The target was acylphosphatase.

Target sequence: MKSNEKTIMHATINVYGHVQGVSFRAYTRRKAQELDLKGYVKNLRDGTVLIEVEGPKDKIKQLYEWAKTSGSPASEVSGADISWSAQLKNYKIFQIELF

Starting antibody Fv, with the heavy chain (HC) and light chain (LC) each numbered sequentially: VH: QVQLVQSGAEVKKPGASVKVSCKASGYTFTDYDMSWVRQAPGQGLEWMGVILPNGYTNYAQKLQGRVTMTTDTSTSTAYMELRSLRSDDTAVYYCARSEDEILQVWGQGTTVTVSS VL: DIQMTQSPSSLSASVGDRVTITCRASEDIDILLSWYQQKPGKAPKLLIYAADKLQTGVPSRFSGSGSGTDFTLTISSLQPEDFATYYCQQAYLTTTFGQGTKLEIK

Co-folded model of the target and the binder:
């Protein structure tokens, strides 16, 4: 039985804790680029970080686990959520979004 | 009008501490970060750190251990304390209302002179 | 830390000139670059954010461009009140400022 390793998924990740003002978005962009993922990362006004990301499911899971357990060096992540969707936005790059 | 008004000039001896205040008006204080930047005489701008509305801080590595930033939301005032002052801490100290480290509105500056 | 290098360190220009100041980041900072103007004895003033967004109240003769590592501030027709020092600032990893560009009016 052959799996389709290249099936592209969309995920929404929310990250909680001391995650703003600590370069979290820059490190997320670096990690996403290493994993060849597309999407964006944004600081939300409630103090959380939003990641919208597309790519192979196993690569998205790696990004999620990194965000949940590590984050940026100065961050203190208290938790993270992930939601999956098959409906794609077709992002071309991974970028930082402002306000 | 958005305005940041800082406390007056300070003259200090080496080893002392200084605490600069920054009173905000004209906006919802808890909707924005407060960043602190200093400028030594004849020099460029140096970022010191940021305090978020929830009290989280991030300081420049060079100042870690010597700086404390706080806020008092009941008075819409931010504070920056720098301890163990040295002569090379002589500078103008600015507060700036910020979002995503975009420094939108600046205080007038507070001159701190450290001399023996 | 990300090094921000401005060019030139100083320049002289005449009223009406088109002036270009550049800022180079030591690594890719996306569009997270701002430009500030500082006049002697005054606090800096935000001109441009997100590389190319004009701050409210800033004259339209100021513009910004670039992404990644190379950024430009342009003054399309220099005015006497534009005599100042200009700083770029990255907000990608913590934040750092360029060393400044002093603009003198001939």
């Amino acid at each position: 039985m052959k799996s389709n390793e290249k099936t592209i998924m969309h995920a929404t990740i929310n990250v909680y804790g001391h995650v703003q003002g600590v370069s979290f978005r820059a490190y997320t962009r670096r990690k996403a680029q290493e994993l060849d993922l597309k999407g964006y990362v944004k600081n939300l006004r409630d103090g959380t970080v939003l990641i919208e990301v597309e790519g192979p499911k196993d690569k998205i899971k790696q990004l999620y686990e990194w965000a949940k357990t590590s984050g940026s060096p100065a961050s203190e992540v208290s938790g993270a959520d992930i939601s999956w969707s098959a409906q794609l936005k077709n992002y071309k790059i991974f970028q930082i979004e402002l306000f | 009008q958005v305005q940041l008004v800082q406390s007056g000039a300070e003259v200090k001896k080496p080893g002392a501490s200084v605490k600069v205040s920054c009173k905000a008006s004209g906006y919802t204080f808890t909707d924005y970060d407060m960043s602190w930047v200093r400028q030594a005489p004849g020099q460029g701008l140096e970022w010191m750190g940021v305090i978020l509305p929830n009290g989280y801080t991030n300081y420049a590595q060079k100042l870690q251990g010597r700086v404390t930033m706080t806020t008092d939301t009941s008075t819409s005032t931010a504070y920056m304390e720098l301890r163990s002052l040295r002569s090379d801490d002589t500078a103008v100290y600015y507060c700036a209302r910020s979002e995503d480290e975009i420094l939108q509105v600046w205080g007038q500056g507070t001159t701190v002179t450290v001399s023996s | 830390d990300i090094q921000m290098t401005q060019s030139p360190s100083s320049l002289s220009a005449s009223v009406g000139d088109r002036v270009t100041i550049t800022c180079r980041a030591s690594e890719d900072i996306d569009i997270l670059l701002s430009w500030y103007q500082q006049k002697p004895g005054k606090a800096p003033k935000l001109l441009i954010y997100a590389a190319d967004k004009l701050q409210t109240g800033v004259p339209s003769r100021f513009s910004g461009s670039g992404s990644g590592t190379d950024f430009t501030l342009t003054i399309s027709s220099l005015q006497p009140e534009d005599f100042a020092t200009y700083y770029c600032q990255q907000a990608y990893l913590t934040t750092t400022f360029g060393q400044g560009t002093k603009l003198e009016i001939k």

All structures and binding changes here were computed predictions, not measurements.

## Mutant 1: LC Y92R

With LC Y92R, predicted binding suffered badly against the starting design, which remained the reference. In CDR-L3, LC Y92 had packed against target A26 and I96 and hydrogen-bonded to target R29. The mutant could not be placed reliably on the target, so its contacts were unknown. Trading an aromatic ring for a positive charge near that arginine was a plausible cause.

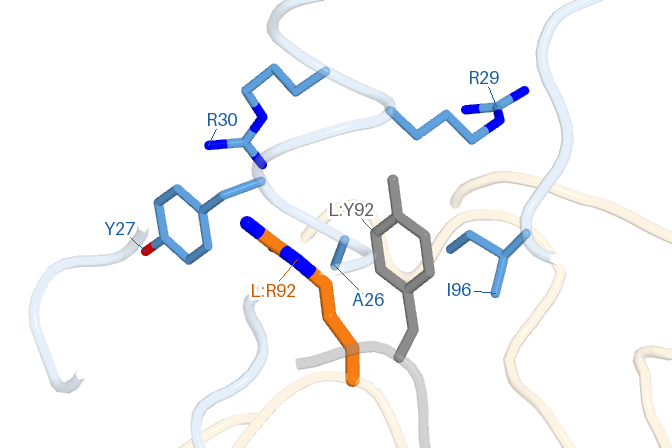
LC Y92R, with the old side chain in gray, the new one in orange, and target A26, Y27, R29, R30 and I96 in blue. In every panel, a dashed line is a polar contact in that particular model; the discussion ignores those that don't recur across predictions.

## Mutant 2: HC Y56Q and LC E27Y

With HC Y56Q and LC E27Y, the binder was expected to bind less tightly. HC Y56 in CDR-H2 had rested on target G17 and H18; glutamine kept the H18 contact and hydrogen-bonded to the G17 backbone. In CDR-L1, the salt bridge from LC E27 to target R30 became a neutral hydrogen bond. New hydrogen bonds elsewhere apparently could not make up for losing the ring, the charge or both.

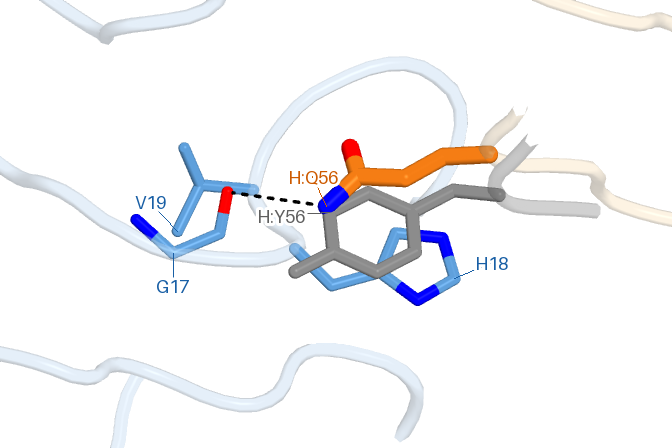
HC Y56Q beside target G17, H18 and V19.

## Mutant 3: HC N58S and LC Y92G

HC N58S with LC Y92G was likely detrimental relative to the reference. At HC 58 in CDR-H2, serine preserved the hydrogen bond to the target G21 backbone but lost asparagine's packing on G21 and V22. Glycine at LC 92 gave up the R29 hydrogen bond and only grazed target S23 and A26. Both replacements removed contact surface, so either could have been responsible.

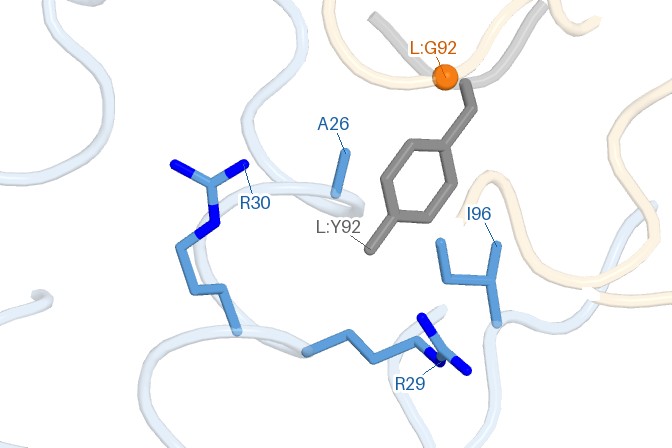
LC Y92G with target A26, R29, R30 and I96.

## Mutant 4: HC N58R and LC E27G

HC N58R and LC E27G probably left the binder binding far less tightly. Arginine reproduced the contacts of HC N58 with target G21 and V22, although nearby HC Y56 shifted from G17 toward V22. Glycine at LC 27 removed the salt bridge to target R30. That was the most obvious loss, but the pair did not isolate it, and a new bridge from HC D31 to target R45 brought no rescue.

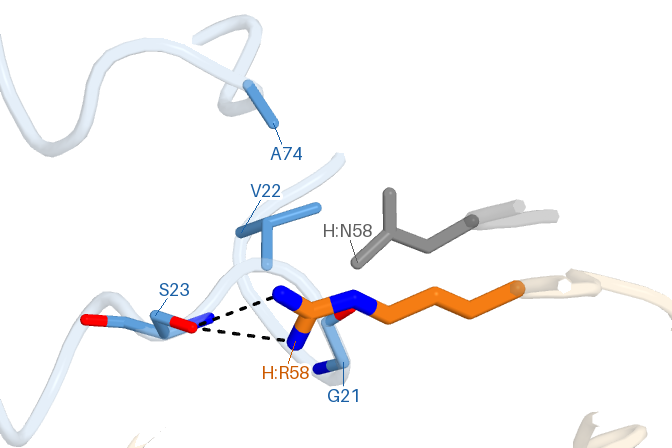
HC N58R near target G21, V22, S23 and A74.

## Mutant 5: HC Y56I and LC Y92V

For HC Y56I with LC Y92V, computed binding fell sharply. Isoleucine hardly reached target G17 and no longer packed on H18. LC V92 retained A26 and hydrogen-bonded to target S23 through its backbone, but lost I96 and R29. These branched side chains are hydrophobic, yet they seemed to lack the reach and flat face of the tyrosines.

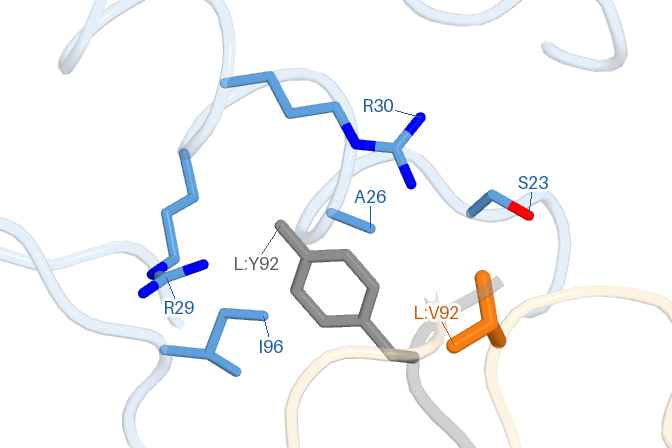
LC Y92V among target S23, A26, R29, R30 and I96.

## Mutant 6: HC Y56T and LC Y49M

With HC Y56T and LC Y49M, weaker binding was expected. Methionine still packed on target F99, as the framework residue LC Y49 had. Threonine only brushed target H18 and Q20, and the link from the LC T94 backbone to target S23 disappeared. The lost packing made HC 56 the likelier cause, though methionine was never tested alone.

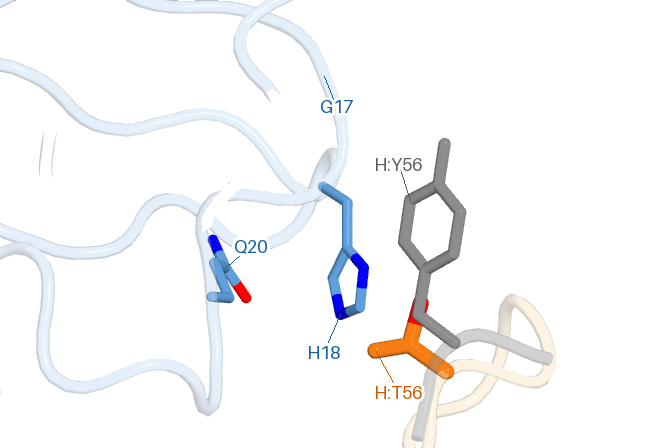
HC Y56T with target G17, H18 and Q20.

## Mutant 7: HC E99R

HC E99R was predicted to benefit binding, and this mutant became the reference. HC E99 in CDR-H3 had formed a salt bridge with target R45 and packed on target F99. Arginine kept the F99 contact and lay against R45 despite their like charges. LC Y92 gained a hydrogen bond to the target A26 backbone, while HC N58 and LC Y49 lost some packing.

Arginines can stack through their flat guanidinium groups, which may have helped, but the contacts did not fully explain why this beat a salt bridge.

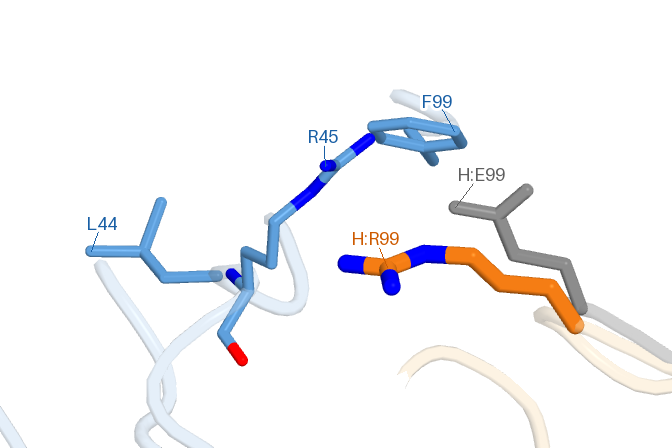
HC E99R next to target L44, R45 and F99.

## Mutant 8: HC T57S and HC I102V

HC T57S and HC I102V probably left the binder binding about as tightly, and neither was kept. Before and after, HC 57 in CDR-H2 only skimmed target H18, and HC 102 in CDR-H3 only skimmed target L98. Trimming a carbon from each marginal contact apparently cost little.

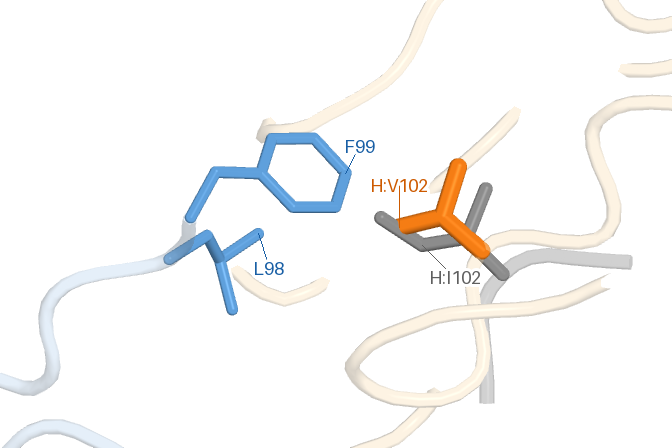
HC I102V near target L98 and F99.

## Mutant 9: LC D30A and LC L93I

With LC D30A and LC L93I, modelled binding improved, and both entered the reference. Alanine in CDR-L1 still packed on target R29 but gave up the salt bridge to it and a hydrogen bond to the target I96 backbone. Isoleucine in CDR-L3 kept leucine's contacts with target A26 and Y27 and added S23.

Burying a carboxylate costs hydration, so LC D30 may have contributed little with LC D28 already paired to R29. Isoleucine may also have fitted better; the two effects could not be separated.

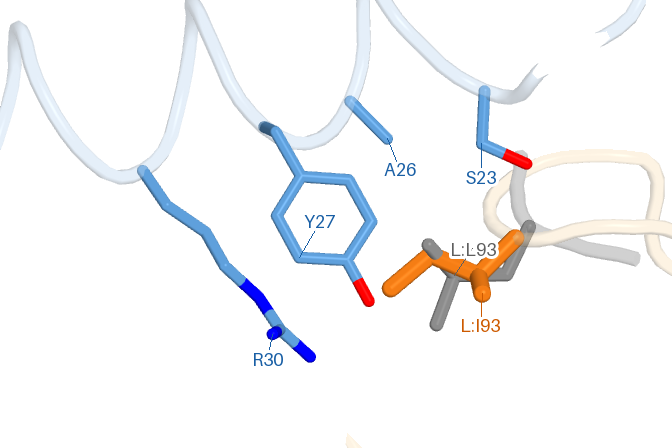
LC L93I against target S23, A26, Y27 and R30.

## Mutant 10: LC T94G

With LC T94G, the binder was expected to bind about as tightly, so threonine stayed. This CDR-L3 position hydrogen-bonded to target S23 through its backbone, and glycine did the same, which probably explained why the side chain was dispensable.

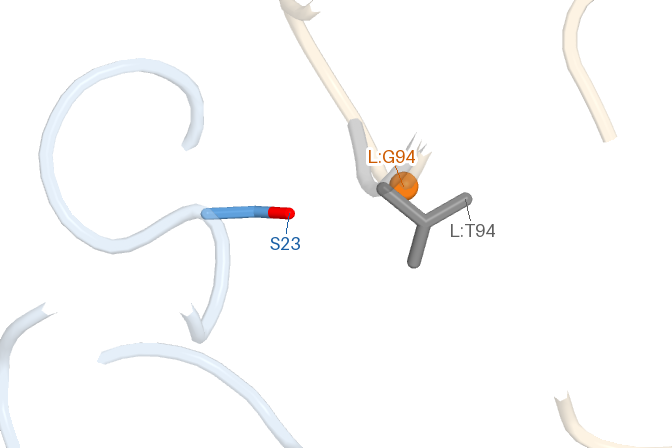
LC T94G beside target S23.

## Mutant 11: HC R99S and LC Y92H

HC R99S with LC Y92H was likely very detrimental to binding. Serine removed the like charge near target R45 but also nearly all packing on target F99. Histidine held on to target A26 while losing I96 and the R29 hydrogen bond. Both shorter side chains seemed to leave useful surface uncovered, and relieving the charge clash did not compensate.

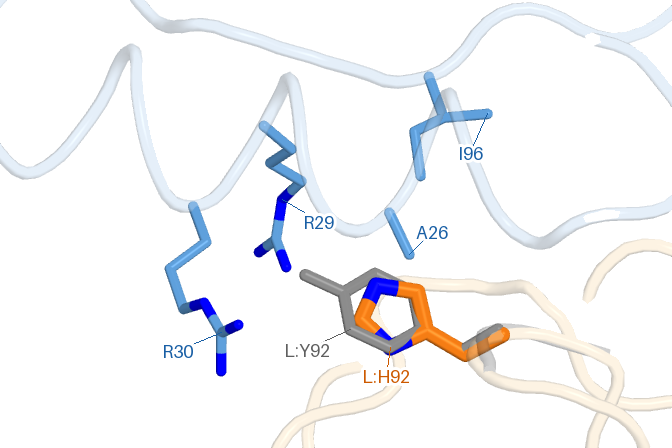
LC Y92H with target A26, R29, R30 and I96.

## Mutant 12: HC S98T and LC A91Y

HC S98T and LC A91Y probably left the binder binding more tightly, and both joined the reference. HC 98 in CDR-H3 had no lasting target contact as either residue. LC A91 in CDR-L3 had none either, and tyrosine just reached target L98.

The larger changes lay elsewhere: HC D100 regained a hydrogen bond to target N43, and HC I102 and LC Y49 again packed on target F99. The added bulk may have supported these residues indirectly, though neither replacement could be credited alone.

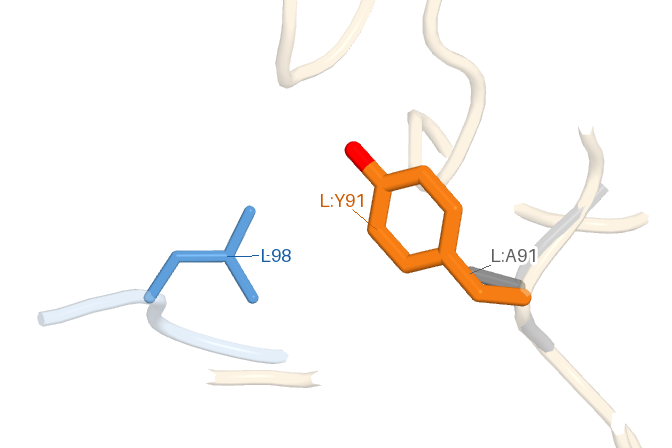
LC A91Y near target L98.

## Mutant 13: HC D100S and LC Y92F

For HC D100S with LC Y92F, predicted binding dropped steeply. HC D100 in CDR-H3 had formed a salt bridge with target R25, hydrogen-bonded to target N43 and the F99 backbone, and packed on R25 and L98. Serine engaged only L98, by packing and a backbone hydrogen bond. Phenylalanine preserved the packing on target A26 and I96 but lost the R29 hydrogen bond. Dismantling the aspartate's network looked costly, though the missing tyrosine hydroxyl may also have mattered.

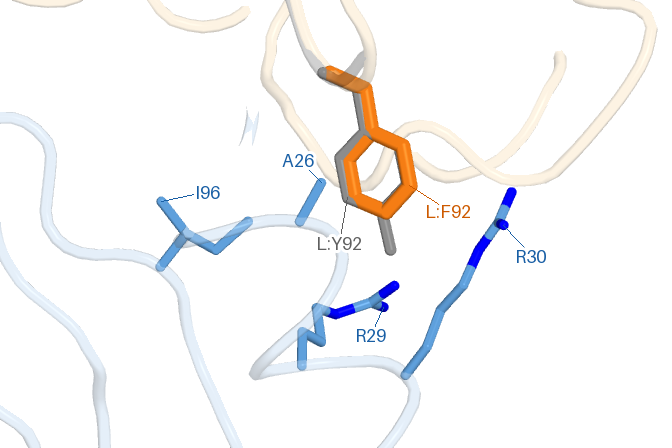
LC Y92F with target A26, R29, R30 and I96.

## Mutant 14: HC I102V and LC L93I's successor, I93M

With HC I102V and LC I93M, the binder was expected to bind less tightly. Valine still packed on target F99, and methionine extended isoleucine's Y27 contact to target A26 and R30, while HC N58 lost V22. The contacts did not readily explain the decline. Methionine's flexibility was one possibility, and valine's earlier tolerance was a weak guide because HC 102 now rested on F99.

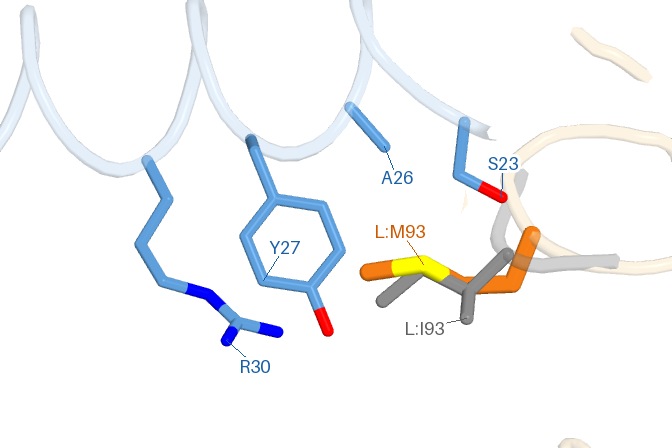
LC I93M among target S23, A26, Y27 and R30.

## Mutant 15: HC N58Q and LC A50R

HC N58Q with LC A50R was predicted to be strongly detrimental. The longer glutamine lost the hydrogen bond to target G21 and made only glancing contact with G21, V22 and A74. In CDR-L2, alanine had scarcely met target L98; arginine packed on it and formed a salt bridge with target E97. However, HC I102 and LC Y49 both lost target F99, suggesting that the new contacts displaced existing ones.

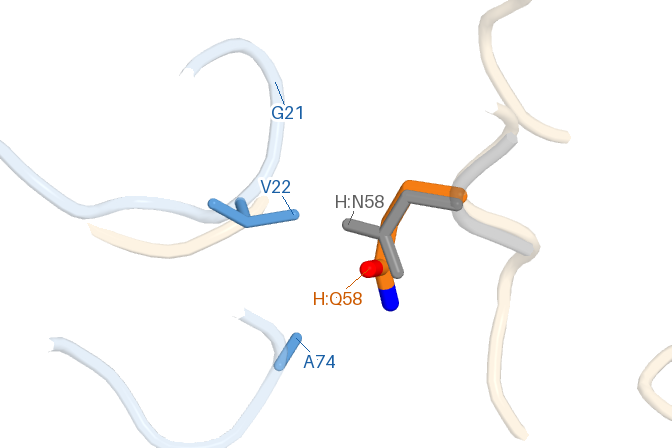
HC N58Q near target G21, V22 and A74.

## Mutant 16: HC N58L and HC I102A

HC N58L and HC I102A probably left the binder binding much less tightly. Leucine, which has no side-chain hydrogen-bonding group, lost target G21 and V22, and alanine no longer reached target F99. The binder shifted on the target, pulling HC L52 off Q20, HC Y56 off G17 and HC D100 off L98. One or both original residues may have helped hold its orientation.

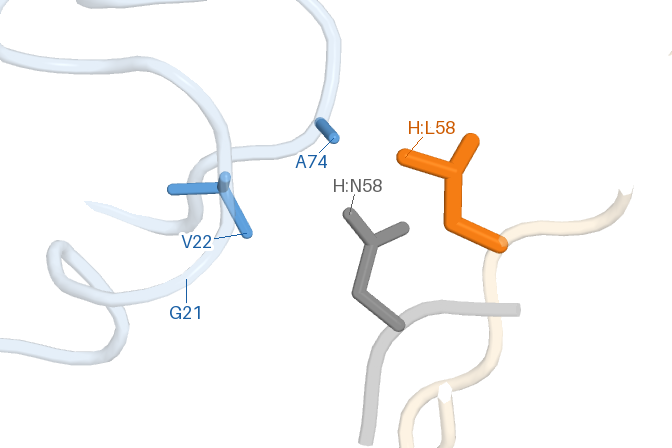
HC N58L with target G21, V22 and A74.

## Mutant 17: LC D28W and LC Y91G

With LC D28W and LC Y91G, computed binding suffered heavily. Tryptophan in CDR-L1 packed on target R29 in place of aspartate's salt bridge, leaving that arginine without an acidic partner now that LC 30 was alanine. Glycine removed the light contact with target L98 and may have loosened CDR-L3. Either could have caused the decline.

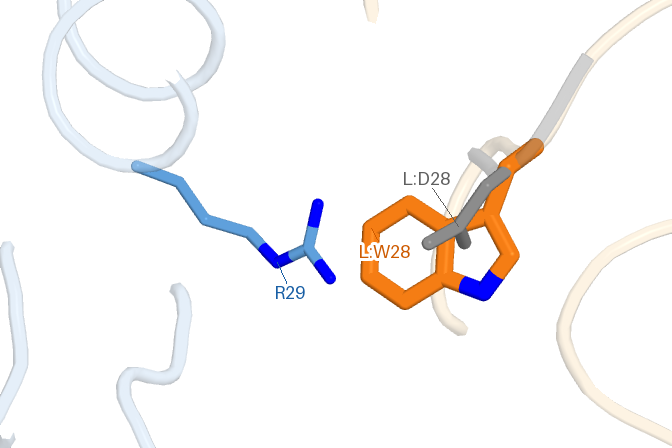
LC D28W against target R29.

## The final design and the target's preferences

The best design was mutant 12, carrying HC S98T and E99R with LC D30A, A91Y and L93I. It was predicted to bind far better than the start, with a confidently modelled interface.

Final sequence: VH: QVQLVQSGAEVKKPGASVKVSCKASGYTFTDYDMSWVRQAPGQGLEWMGVILPNGYTNYAQKLQGRVTMTTDTSTSTAYMELRSLRSDDTAVYYCARTRDEILQVWGQGTTVTVSS VL: DIQMTQSPSSLSASVGDRVTITCRASEDIAILLSWYQQKPGKAPKLLIYAADKLQTGVPSRFSGSGSGTDFTLTISSLQPEDFATYYCQQYYITTTFGQGTKLEIK

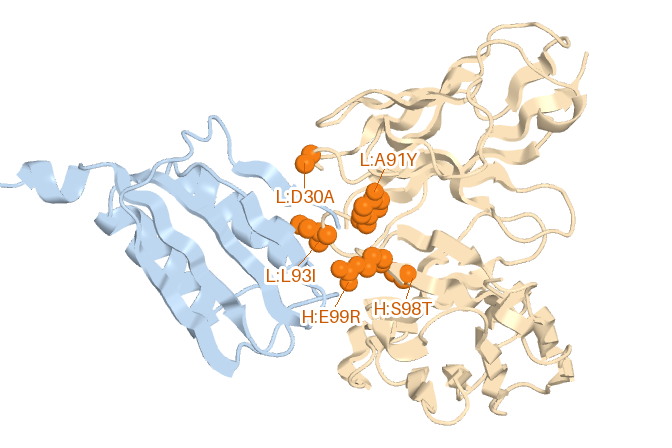
The final complex, with the target in pale blue, the binder in pale orange and the changed side chains as orange spheres.

The predictions favored acids at HC D100, LC D28 and LC E27, facing target R25, R29 and R30 respectively. They also favored tyrosine at LC 92, covering target A26 and I96 while hydrogen-bonding to R29. Along the target loop from G17 to V22, the preferred residues were an aromatic HC Y56 and a compact, polar HC N58.

Target F99 was best served by packing from HC R99, HC I102 and LC Y49, in a design with HC T98 and LC Y91 nearby. Isoleucine at LC 93, against target Y27, was favored together with alanine at LC 30, while LC 94 seemed to need only its backbone.

The changes to avoid were arginine at LC 92 and, on the evidence of paired replacements, removing those three acids, shrinking the tyrosines at HC 56 and LC 92, or replacing HC N58. Salt bridges alone were a poor guide, since predicted binding improved when those at HC 99 and LC 30 were given up.